# Nanobody mutations at the N-terminal surface of RelE

The N-terminal surface of the bacterial addiction module toxin RelE poses a problem of mixed chemistry. Aliphatic side chains lie beside polar and charged ones on its helices, so a binder must cover hydrophobic surface without stranding groups that need hydrogen bonds. The binder here is a nanobody (VHH). All structures and effects on binding are computed predictions rather than measurements.

Target sequence: MNIIGLVVINLFIEQHPDVRSSLNVWIKATSKARWKNIIEIRQIYSHADAVGTCTVFNIKGNHYRLITKINYRTQTVSIEKVLTHAEYDKAKWKKGCDR

Starting nanobody: QWQLVESGGGLVQAGGSLRLSCTASGFISRIDAMGWYRQTAGNEREWVAFIYRSGSAIYADSVEGRFTISRDNAKNTVYLQMNSLKPEDTAVYYCAALLEKSGTLLFTRYWGQGTPVTVSS

Modelled complex:
Amino acid sequence: MNIIGLVVINLFIEQHPDVRSSLNVWIKATSKARWKNIIEIRQIYSHADAVGTCTVFNIKGNHYRLITKINYRTQTVSIEKVLTHAEYDKAKWKKGCDR
Amino acid sequence: QWQLVESGGGLVQAGGSLRLSCTASGFISRIDAMGWYRQTAGNEREWVAFIYRSGSAIYADSVEGRFTISRDNAKNTVYLQMNSLKPEDTAVYYCAALLEKSGTLLFTRYWGQGTPVTVSS
Repeated sequence: MNIIGLVVINLFIEQHPDVRSSLNVWIKATSKARWKNIIEIRQIYSHADAVGTCTVFNIKGNHYRLITKINYRTQTVSIEKVLTHAEYDKAKWKKGCDR
Repeated sequence: QWQLVESGGGLVQAGGSLRLSCTASGFISRIDAMGWYRQTAGNEREWVAFIYRSGSAIYADSVEGRFTISRDNAKNTVYLQMNSLKPEDTAVYYCAALLEKSGTLLFTRYWGQGTPVTVSS
């Protein structure tokens, strides 16, 4: 799939260097993938969750969340945010998942 | 070769506003993102806001809702509108340009000279 917004990941890694290798693995897997729906994603990322227009991935166990928007027809994954577990629990990110 | 030229810094009272600008001039390869870092004395630079080639913007939590980044592609210029300024926004603000290497997390970062911003209480 085509990934858009890698700068978001890069800037997050500057603040959270420990997530770099887990995000790198996700990027490589996603770049090679041809996912048609969330069911196929869950074969690799079993805790992936669809929340409104967003698809959420667990990164480095429960430590981080990757908020994306996926267009399955164009095979495009857009990086919206990367969050710590604490930031995710505050739910501020859900507003961007309404449309 | 090319360079980043910042302007618009200065002294302002708390609650005030400033507008920073940054122009990329000279020979330019594709710039994937432009934005600002800031640095307070004794600390590392922290990113503040970035605008991607698509026009999408990202903000640090500390400035979201107060700062707005925008881009004028015709002038290769980005603007940072800083509203509701606080004493803790006092820093040297550095324009940065990011050039992505395809298919990797590798970025080349280019820096401006920095423009001081002082917010008095």

Numbering is sequential along each chain and follows no antibody scheme. Each mutant is made from and compared with the running best, initially the starting nanobody.

1. L98I changes a CDR3 leucine that lightly contacts target V7 and L11. Predicted binding is about the same, and the mutation is not kept. The isoleucine rests against V7, which suggests that either branching pattern suits this hydrophobic patch.

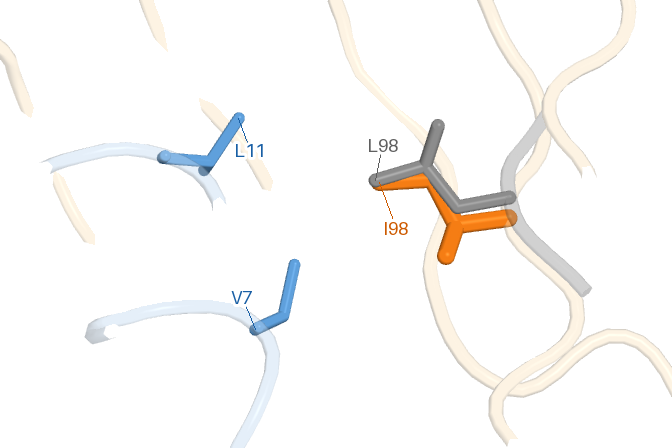
L98I, with the old side chain in gray, the new one in orange and target V7 and L11 in blue. Dashes in these pictures mark polar contacts in a single prediction; a bond that most other predictions lack is treated as absent in the text.

2. R109T replaces the CDR3 arginine that forms a salt bridge with target E14. The mutant is expected to be a weaker binder, so R109 stays. No reliable complex emerges, but a short, neutral threonine presumably cannot replace the charge pairing.

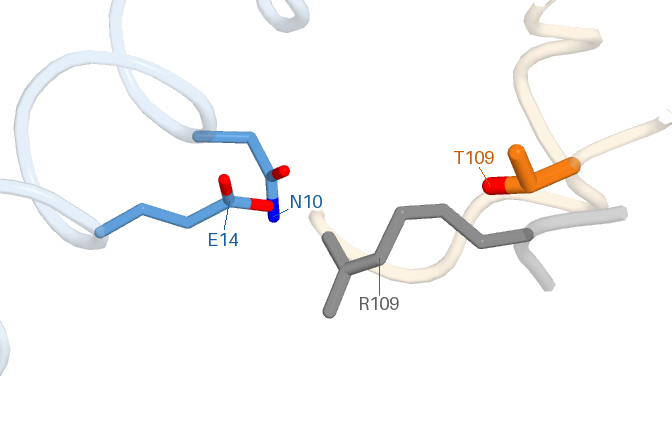
R109T beside target N10 and E14.

3. L105F alters a CDR3 leucine that lies against target I9, N24 and I27 and hydrogen-bonds through its backbone to N10. Predicted binding changes little, and leucine is retained. In a shifted pose, phenylalanine keeps these contacts except that with I9, while binder E64 approaches the like-charged target E87. The larger ring appears to fit without adding anything.

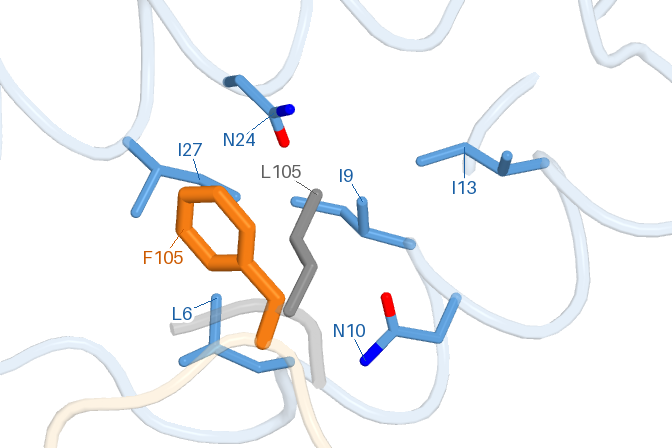
L105F among target I9, N10, N24 and I27.

4. L105H puts histidine in place of the same leucine, next to target I9, N24 and I27. Predicted binding is weaker, and the mutant is dropped. Its placement on RelE is uncertain. Since phenylalanine is tolerated, polarity is a likelier cause than ring shape.

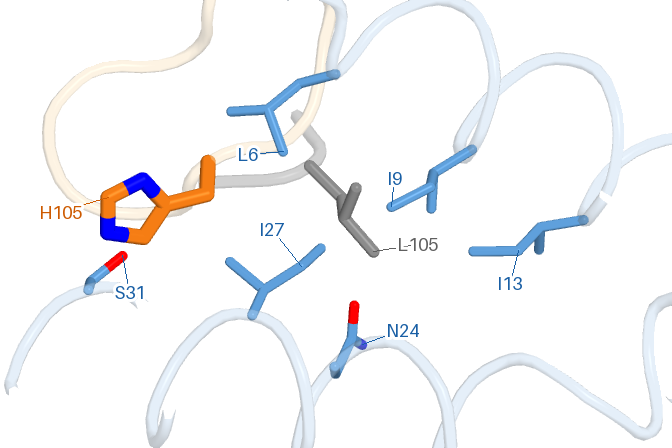
L105H with target I9, I13, N24 and I27.

5. T104I changes a CDR3 threonine that only grazes target L6. The result is expected to be a weaker binder and is set aside. There is no dependable model of this complex, and the threonine's marginal contact does not explain the loss.

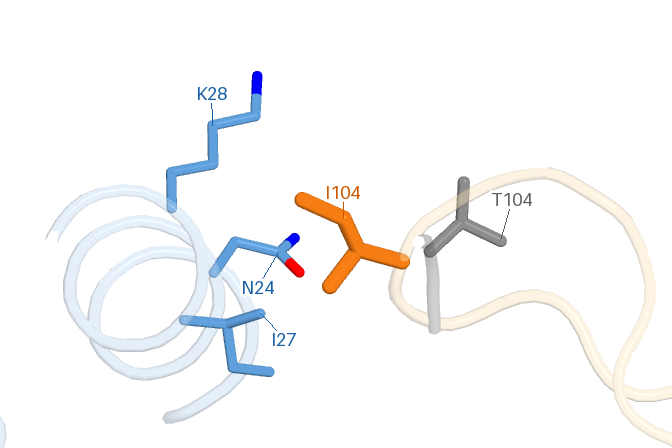
T104I near target N24, I27 and K28.

6. L98A shortens the CDR3 leucine at the edge of target V7 and L11. Predicted binding weakens, so L98 remains. The new contacts cannot be assigned with confidence. Because isoleucine serves where alanine does not, the position probably needs aliphatic bulk, either to cover the target or to support the loop.

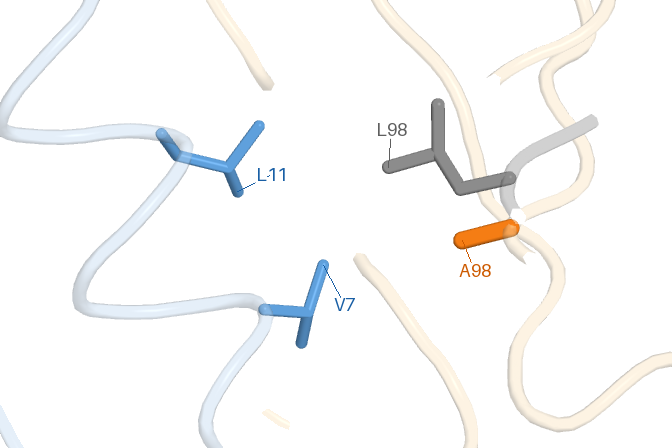
L98A beside target V7 and L11.

7. R109N substitutes a neutral amide for the CDR3 arginine paired with target E14. This mutant is expected to be a weaker binder and is discarded. As with threonine, no well-defined pose is found, suggesting that polarity alone cannot stand in for arginine's charge and reach.

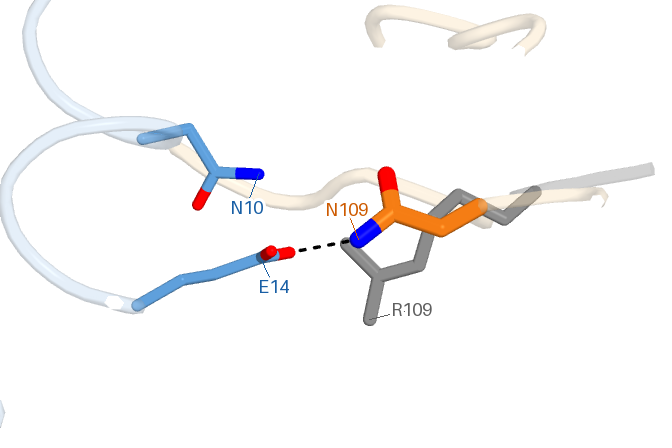
R109N with target N10 and E14.

8. G103N adds a side chain at a CDR3 glycine that has no consistent contact with RelE. Predicted binding is stronger, and the mutant becomes the running best. The asparagine hydrogen-bonds to the backbone of target M1 and I3 and to S31, and it nestles against I3 and S31. Its amide can both donate and accept hydrogen bonds, which probably lets it fasten the loop to the target's N-terminus.

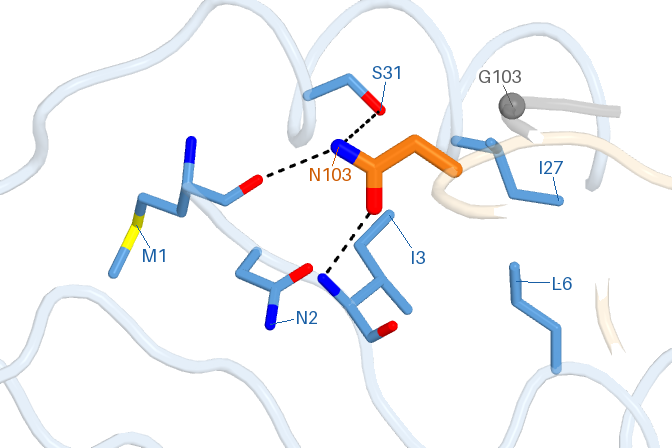
G103N among target M1, I3 and S31.

9. A33M enlarges a CDR1 alanine that sits against target V7. With methionine, predicted binding is weaker, and alanine is kept. The complex cannot be modelled reliably, but the longer side chain may simply lack room beside V7.

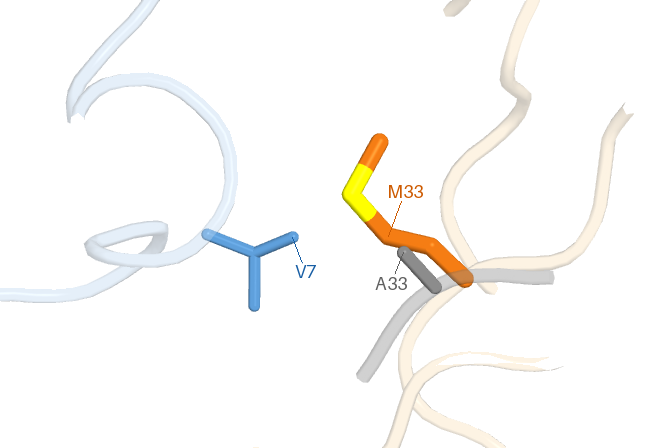
A33M next to target V7.

10. E100M replaces a CDR3 glutamate that contacts target L6 and V7 and hydrogen-bonds to the V7 backbone. The mutant is expected to be a weaker binder and is not carried forward. Methionine preserves the packing but loses the hydrogen bond. Binder N103 also loses its bond to target M1 and its packing against S31, and binder Y52 leaves target G5, although binder L105 gains contacts with target I9 and N10. The carboxylate plausibly anchors the loop by accepting a bond from an exposed backbone NH at the start of the helix.

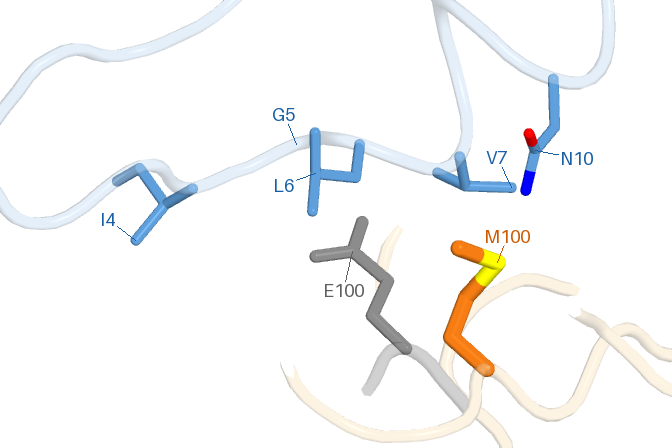
E100M beside target G5, L6 and V7.

11. N103Y exchanges the CDR3 asparagine bonded to target M1, I3 and S31 for tyrosine. Predicted binding is weaker, so N103 stays. No trustworthy pose is obtained. The large ring probably cannot reproduce the close hydrogen bonding of a compact amide.

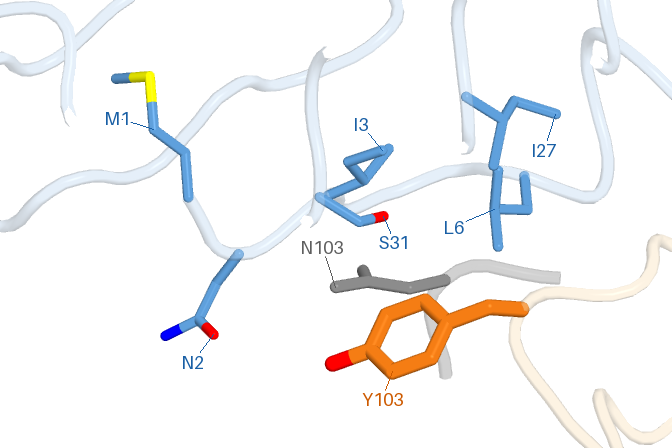
N103Y with target M1, I3 and S31.

12. F107H changes the CDR3 phenylalanine that leans on target N10. Predicted binding is essentially unchanged, and the running best stands. Histidine also lies against N10, while binder Y52 trades contact with target G5 for a hydrogen bond to the backbone of target V8. The two rings seem to fill the position similarly despite their different polarity.

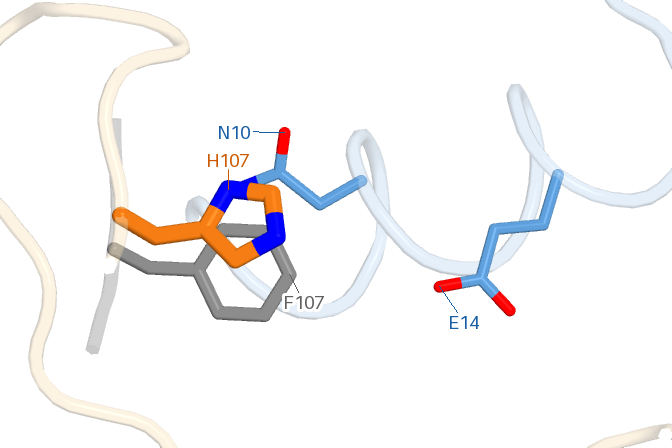
F107H near target N10 and E14.

13. Y52L replaces a CDR2 tyrosine that covers target G5 and V7. The mutant is expected to be a much stronger binder and becomes the running best, with G103N retained. Leucine makes only glancing contact with target V8, so the contacts do not explain the size of the gain. One possibility is that removing the bulky ring lets the surrounding interface settle more comfortably.

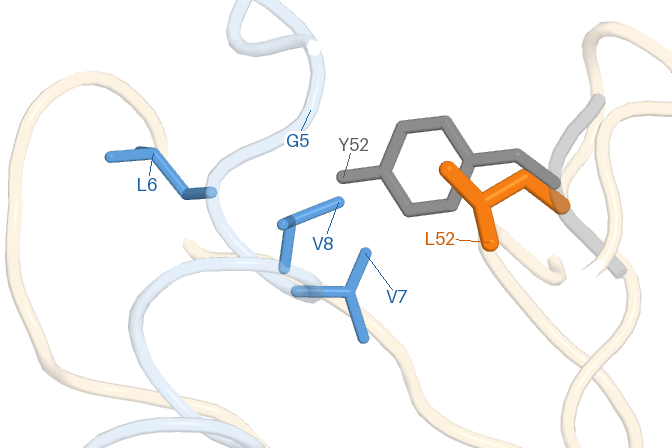
Y52L beside target G5, V7 and V8.

14. F107V places a small branched side chain at the CDR3 position where phenylalanine meets target N10. Predicted binding is stronger, and the mutation joins the running best. Valine contacts both V7 and N10 of the target. Binder R109 and the backbone of binder L105 gain hydrogen bonds to N10, and binder L52 settles against target V8, although binder I58 loses contact with target L11. Being smaller than either ring, valine may let its neighbors approach the helix.

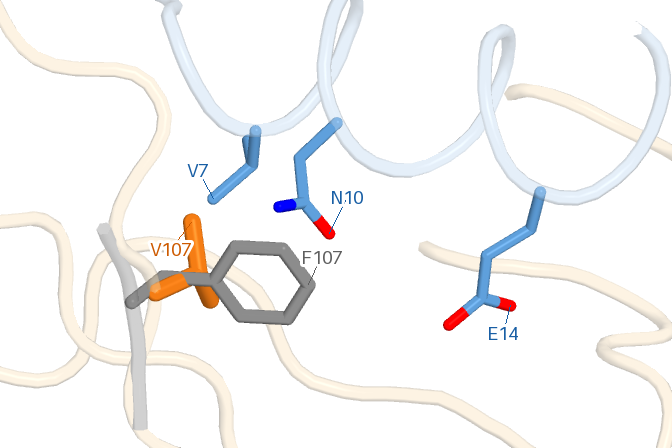
F107V with target V7, N10 and E14.

15. R109Y replaces the CDR3 arginine that now hydrogen-bonds to target N10 as well as pairing with E14. A weaker binder is expected, and arginine is retained. Tyrosine hydrogen-bonds to E14, but the salt bridge is gone, as are the bonds to N10 from this position and from binder L105. Binder L98 and E100 lose packing against target L11 and G5, respectively, while binder I58 regains L11. Together with the threonine and asparagine results, this points to a need for positive charge.

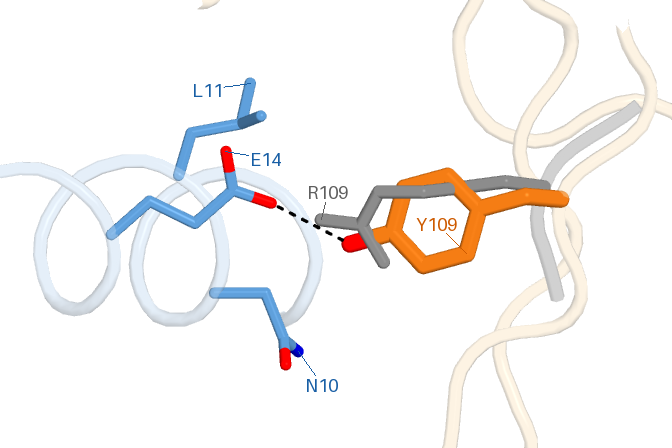
R109Y among target N10, L11 and E14.

16. T104F introduces an aromatic ring at the CDR3 threonine that brushes target L6 and I27. Predicted binding is much weaker, and T104 is kept. Phenylalanine scarcely reaches L6. Binder L105 gains contact with target I9, but binder N103 loses its bond to the target M1 backbone and its packing against I3 and S31. Given the isoleucine result, threonine may help shape the loop in a way that larger hydrophobic residues cannot.

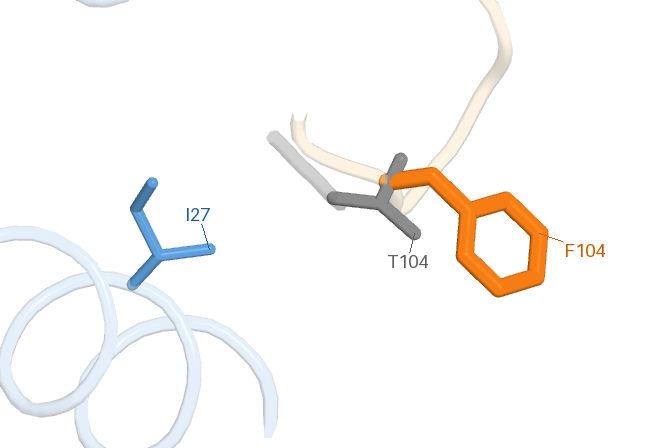
T104F near target I27.

The overall best design is Y52L+G103N+F107V. Its interface is modelled with confidence, and it is expected to be a much stronger binder than the starting nanobody.

Final sequence: QWQLVESGGGLVQAGGSLRLSCTASGFISRIDAMGWYRQTAGNEREWVAFILRSGSAIYADSVEGRFTISRDNAKNTVYLQMNSLKPEDTAVYYCAALLEKSNTLLVTRYWGQGTPVTVSS

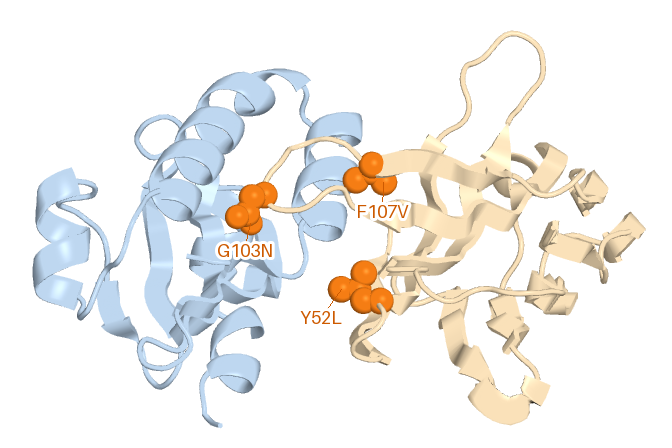
The final complex, with RelE in pale blue, the nanobody in pale orange and the side chains of Y52L+G103N+F107V as orange spheres.

The predictions favor a binder that covers target V7, V8 and L11 with nonpolar side chains and secures that patch with specific polar contacts. In CDR3, these come from a compact amide at 103 for the backbone of target M1 and I3, a carboxylate at 100 for the backbone of target L6 and V7, and arginine at 109 for target N10 and E14. For packing, the favored binder residues are alanine at 33, leucine at 52, leucine or isoleucine at 98, leucine or phenylalanine at 105, and valine at 107. Framework Y37 and W47 and CDR2 F50 complete the interface around target L11, E14 and Q15, although no mutant tests them.

The predictions disfavor neutral replacements for binder R109, methionine at 33 or 100, alanine at 98, histidine at 105, tyrosine at 103 and larger hydrophobic residues in place of T104. Added bulk brings no predicted gain at the packing positions tested, and at 52 and 107 a smaller aliphatic side chain is preferred to an aromatic ring.